The target is a bacterial S-adenosylmethionine decarboxylase proenzyme.

Target sequence: MSHVGVHCLIELYGCPHEYLDDHALIQRLLREAAENAGATWLGQCSHRFEPQGVTALGLLAESHITVHTWPELGYAAADCFTCGDQAVAEDACKYLARELKATRTTLVRIPRALGLMPAEIEGINPADAHMCTHTVEVEEYTDAAVHSGL

Starting binder sequence: GGLSLSEEEIEELASAARTGDREAAEDFLRRLRERADGFEDESDRLFFAAQADQFSSYAEAALAYRSSPDGREAADELIDAMESYFRRIRRRLS

Predicted starting complex, target first:
């Protein structure tokens, strides 16, 4: 079997506005999330939006970690793609959820063949592609956080 | 092309994933990689390449779920998540 990576994508709900609009905090937490999970941090780029919100990307040795924030919604979206041990990507995403004080999260964990076209990986077993939802707590909705864009 | 997927690209990606059209999904991934290589600004290139990786992950997972008799609902849910995610990014980056 070719070596595969893991991509974890997480949505964070109910995060404090001041955390999500804090450019320096977002940059620091992104690096901490990656390094505490065991990834090798190579560099970062980020952007602060007007009137609010942050996008940041961390370059890791063989992968990446990103976060986008919508302080006006109490919402952030993050992802971490790593090669090898699936715990690294998931741990990084869970770190962000804790430190940004999310009250509810959704997490999707996707095993991948890094750098390979899907057609080169025959017989992908659906059991290898897992979807999980992780709800932290929902009883502290904000009005903005309840409005769905479905 | 800008730094994000266009609305048309998001809709086409979602359609390929919903119909199980692996060839169309692979073609989109190839084109996204080519577009990423065309950015002159390194920050722009990295942000766009991350979106291409995210698309590849969603598409691969959706196609895998869809190939299973019990996986169609999971695939559709994943595709809905994919669409929502990329539309949020598009709005943020436009």

All structures and outcomes here are computed predictions, and none is a laboratory measurement.

For binding to the target, S56E/R92E is predicted to be very harmful. In the starting binder, S56 hydrogen-bonds to target R112, while R92 lies against target F49 and W70, hydrogen-bonds to the backbone of Q52 and T69, and forms a salt bridge with E72. The mutant cannot be placed reliably. A glutamate at 92 would face E72 with like charge, a plausible cause, although S56E may contribute. The starting binder remains the incumbent, the best design so far.

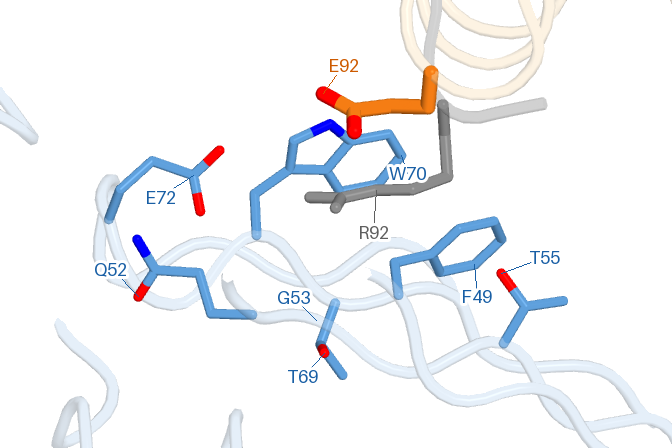
R92E, laid onto the earlier pose near target F49, W70 and E72, with the old side chain gray, the new one orange and target residues blue. In every panel, a dashed line is a polar contact in that particular model; the text follows the consensus of the predictions, so the two can differ.

Once E60K/S67G is in the sequence, predicted affinity is essentially unchanged. Binder E60 forms a salt bridge with target R112, whereas K60 brings a like charge near it and rests on target L116. Binder D53 gains a salt bridge to R112, which may compensate. G67 gives up only a marginal contact with target P126. Neither substitution is kept.

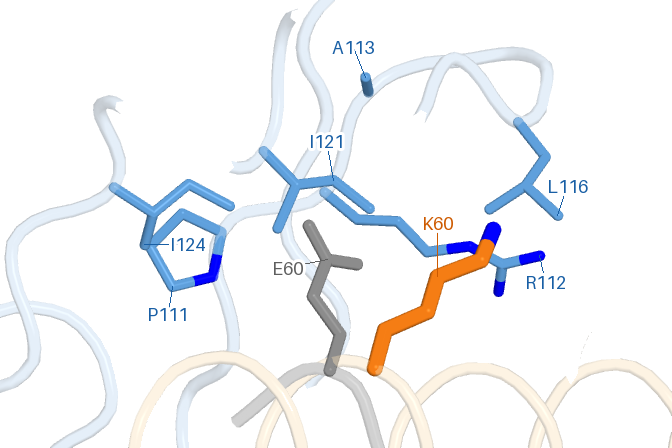
E60K with target R112, L116 and neighboring residues.

The binder bearing A64V/R88L is expected to engage the target about as tightly as the incumbent does. V64 loses the contact that A64 makes with target I124, and several other contacts lapse. L88 lies against target W70 and Y75 just as R88 does, suggesting that these rings need a nonpolar surface more than a charge. The incumbent stays.

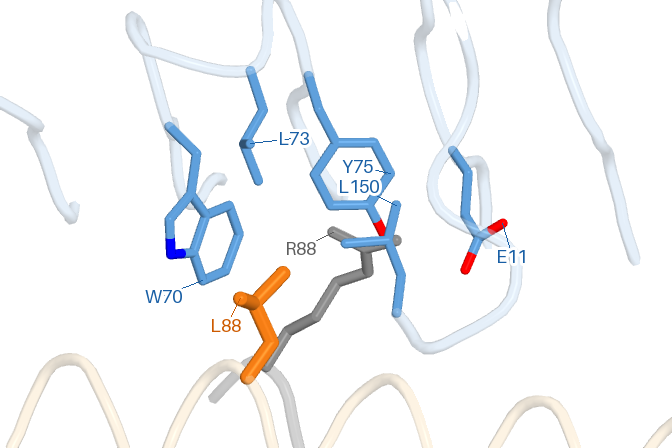
R88L with target W70, L73 and Y75.

L29F/Y65S makes no appreciable difference to predicted binding. Binder position 29 moves from target M117 to L116. Binder Y65 contacts target A129, H130 and M131 and hydrogen-bonds to their backbone, whereas S65 only grazes A129. The tyrosine therefore seems dispensable despite its many contacts, unless F29 offsets the loss. The pair is not retained.

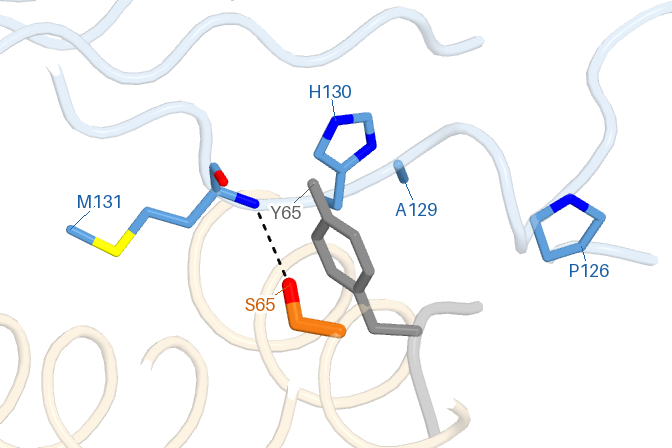
Y65S with target P126, A129, H130 and M131.

The predicted affinity of the A61M/A74Q mutant falls far behind that of the incumbent, and no dependable complex emerges. Binder A61, in helix 3, sits against target I110, while binder A74 has no lasting contact. Methionine may be too large for the space beside I110, but the substitutions are not separated. Both are discarded.

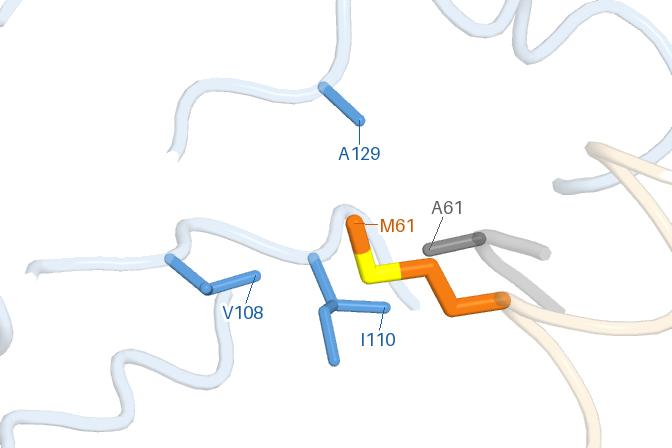
A61M with target V108, I110 and A129.

For target binding, S57D/R92N is computed to be severely detrimental, again leaving the binding mode uncertain. Binder S57 hydrogen-bonds to target H7 and R112 and touches I110. Aspartate could in principle pair with R112, but a charge may be hard to accommodate in so close a fit. N92 probably lacks the reach with which arginine spans target F49, W70 and E72. Either could be responsible, and the incumbent stands.

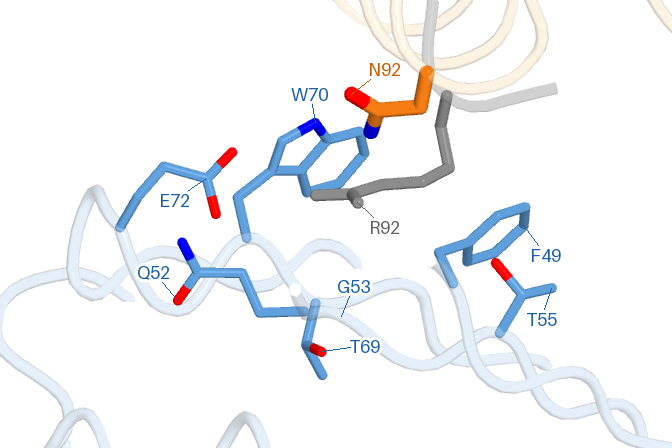
R92N, laid onto the earlier pose, with target F49, T69, W70 and E72.

With E26A/Q54R in the sequence, predicted affinity is much higher. Binder Q54, in helix 3, contacts the target strand residues H7, L9 and D79 and hydrogen-bonds to D79. R54 keeps the L9 contact, forms a salt bridge with D79 and hydrogen-bonds to the backbone of A78. Arginine appears well suited here, offering a long aliphatic stem to the leucine and a positive tip to the aspartate. A26 gives up the contacts of E26 with target M117 and A119 and just brushes I121. The binder also repositions, and its Y85 gains packing and a hydrogen bond with target H68. The salt bridge is an attractive explanation, though the gain belongs to the pair. This mutant becomes the incumbent.

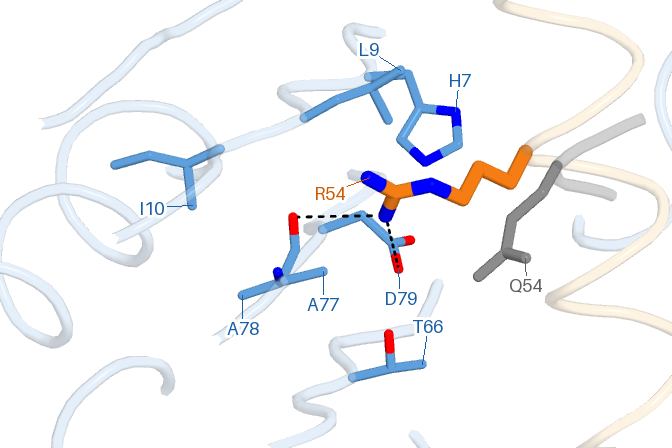
Q54R with target H7, L9, A78 and D79.

The binder bearing S84N/Y85L is predicted to engage the target far less tightly than the incumbent does. Binder Y85, in helix 4, lies against target H68 and A77 and hydrogen-bonds to H68. L85, lacking both ring and hydroxyl, contacts target W70 instead, and the binder shifts. Neither residue at binder position 84 makes a persistent contact, so losing the tyrosine is the likelier cause. The pair is rejected.

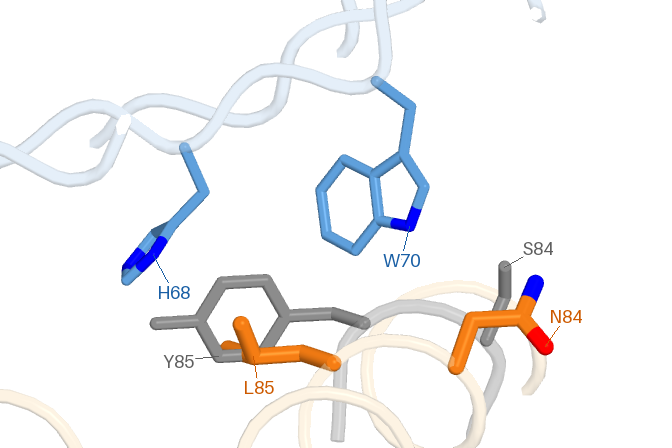
Y85L and S84N with target H68 and W70, the old binder laid onto the new pose.

R30Y/L46K is expected to make binding much worse, and the mutant has no well-defined placement. Binder L46 rests on target L57, so lysine would put a charge against a hydrophobic strand residue. Binder R30 has no stable target contact, although an indirect effect of Y30 cannot be excluded. The incumbent is unchanged.

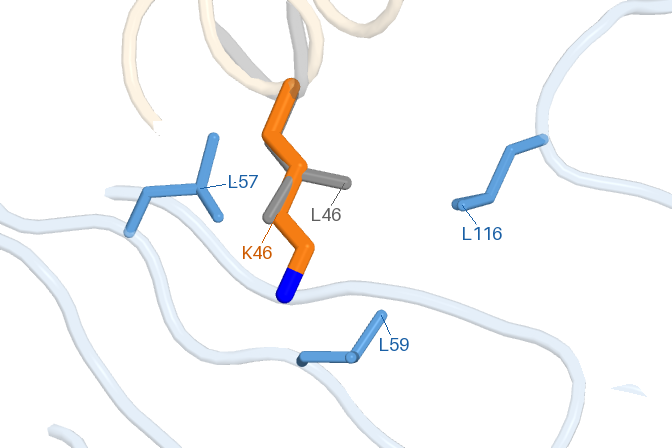
L46K, laid onto the earlier pose, with target L57, L59 and L116.

The modelled affinity of the A26F/R54L mutant comes out behind that of the incumbent. F26 gains contacts with target L116, M117 and P118. L54 touches target H7 and D79 but can form neither the salt bridge nor the backbone hydrogen bond of R54. The binder moves, and its Y85 loses the hydrogen bond to target H68. The added hydrophobic contacts apparently do not replace these polar ones, and A26 and R54 are retained.

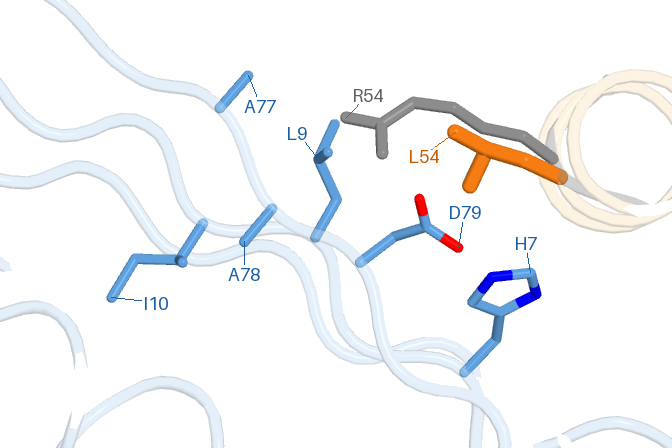
R54L with target H7, L9, A78 and D79.

For predicted binding, A25M/Q51S is largely inconsequential. Binder A25 and Q51 only skim target I121 and H68, respectively, and neither replacement holds a contact. Although the binder shifts, little seems to depend on these side chains. Neither substitution is adopted.

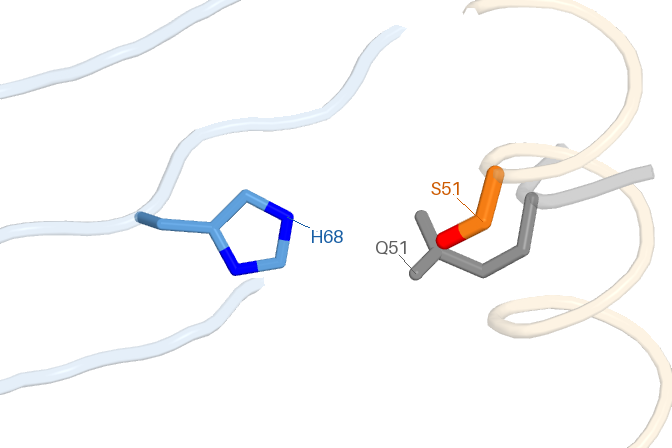
Q51S with target H68.

Once S57V/L93A is introduced, expected affinity is much lower. V57 packs against target H7, L9 and I110 but cannot reproduce the serine's hydrogen bonds to H7 and R112. Near the binder's C terminus, A93 loses the contact of L93 with target F49. The binder shifts, and its A50 leaves target H64. Both the polar and the hydrophobic loss may matter, and the incumbent stays.

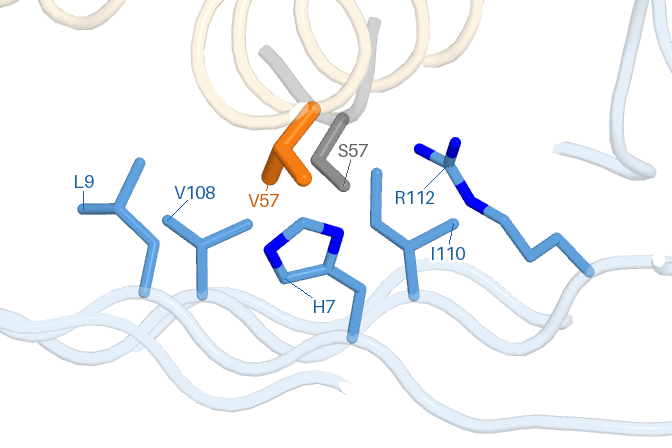
S57V with target H7, L9, I110 and R112.

The binder bearing R88K/R92S is modelled as engaging the target far more weakly than the incumbent does. K88 leaves target W70, contacts Y13 and Y75, and forms a salt bridge with E11. S92 packs against and hydrogen-bonds to W70, but loses F49 and the arginine's hydrogen bonds to the target backbone at V54 and T69. The binder shifts, losing contacts with target H64 and a hydrogen bond to H68. Every mutant lacking R92 fares much worse, which implicates that residue, although each carries a second substitution. Both changes are dropped.

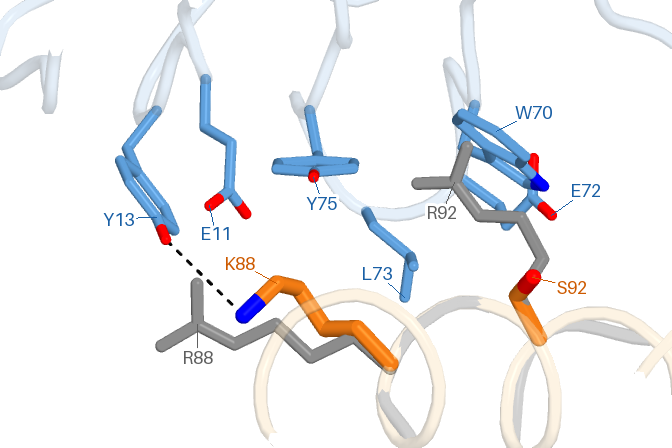
R92S and R88K with target E11, Y13, W70 and Y75, the old binder laid onto the new pose.

S56A/R88L makes the binder's predicted binding better. A56 loses the hydrogen bond to target R112, which it now only grazes along with M117. L88 loses a hydrogen bond to target Y75 but stays against W70 and Y75, and the binder repositions. The contacts alone do not explain the gain, though alanine and leucine both favor helices, and leucine suits an aromatic surface. R88L brings no gain in the earlier A64V/R88L mutant, so it cannot be credited alone. This mutant becomes the incumbent.

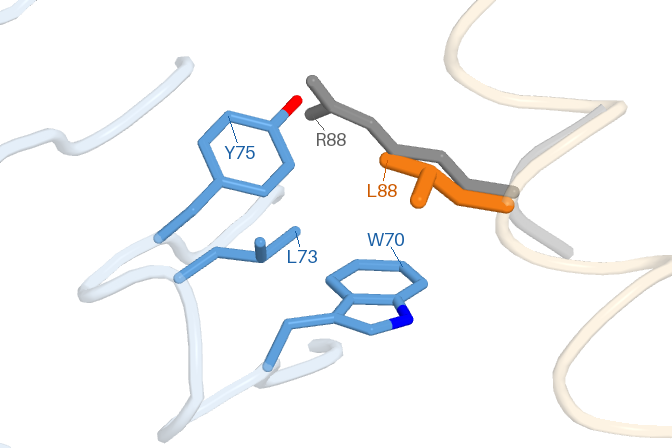
R88L with target W70, L73 and Y75.

The predicted affinity of the L46M/S57G mutant trails that of the incumbent. M46 touches target L57 as lightly as L46 now does. G57 loses the hydrogen bonds to target H7 and R112 and makes only faint contact with L9 and I110. Glycine may also destabilize helix 3, making S57G the more probable cause, consistent with the declines in the mutants carrying D57 or V57. Neither substitution is kept.

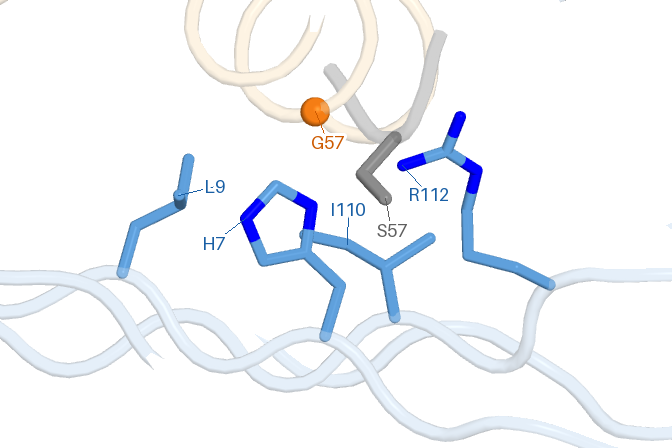
S57G with target H7, L9, I110 and R112.

The best design overall is E26A/Q54R/S56A/R88L, which has a confidently modelled interface and is predicted to bind far better than the starting binder.

Final binder sequence: GGLSLSEEEIEELASAARTGDREAAADFLRRLRERADGFEDESDRLFFAAQADRFASYAEAALAYRSSPDGREAADELIDAMESYFRLIRRRLS

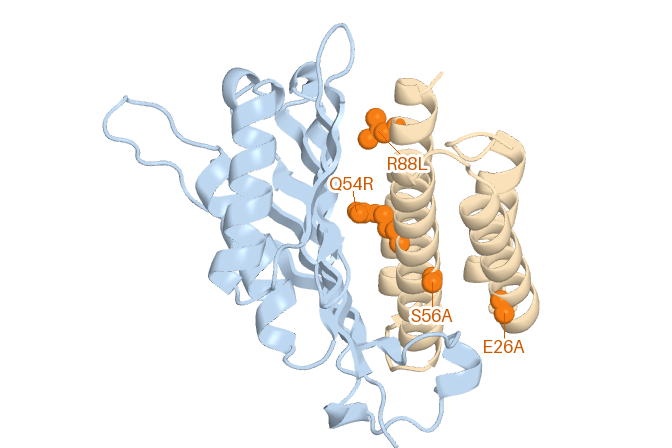
The final complex, with the target pale blue, the binder pale orange and side chains that differ from the start as orange spheres.

The predictions favor a binder that holds the target's strands with helices 3 and 4, although paired substitutions make each single assignment an inference. On helix 3, they favor arginine at 54 to cover target L9 and pair with D79, and serine at 57 to hydrogen-bond to target H7 and R112. A nonpolar residue at 46 and a small one at 61 also appear preferable. On helix 4, they favor tyrosine at 85 against target H68, arginine at 92 across F49 and W70 to the T69 backbone, and leucine at 93 on F49. Leucine at 88, against target W70 and Y75, is favored together with alanine at 56. Binder positions 25, 29, 51, 60, 64, 65 and 67 seem more tolerant. The changes to avoid are shortening or reversing the charge of R92, replacing S57, trading R54 or Y85 for leucine, and placing lysine at 46 or a bulky side chain at 61.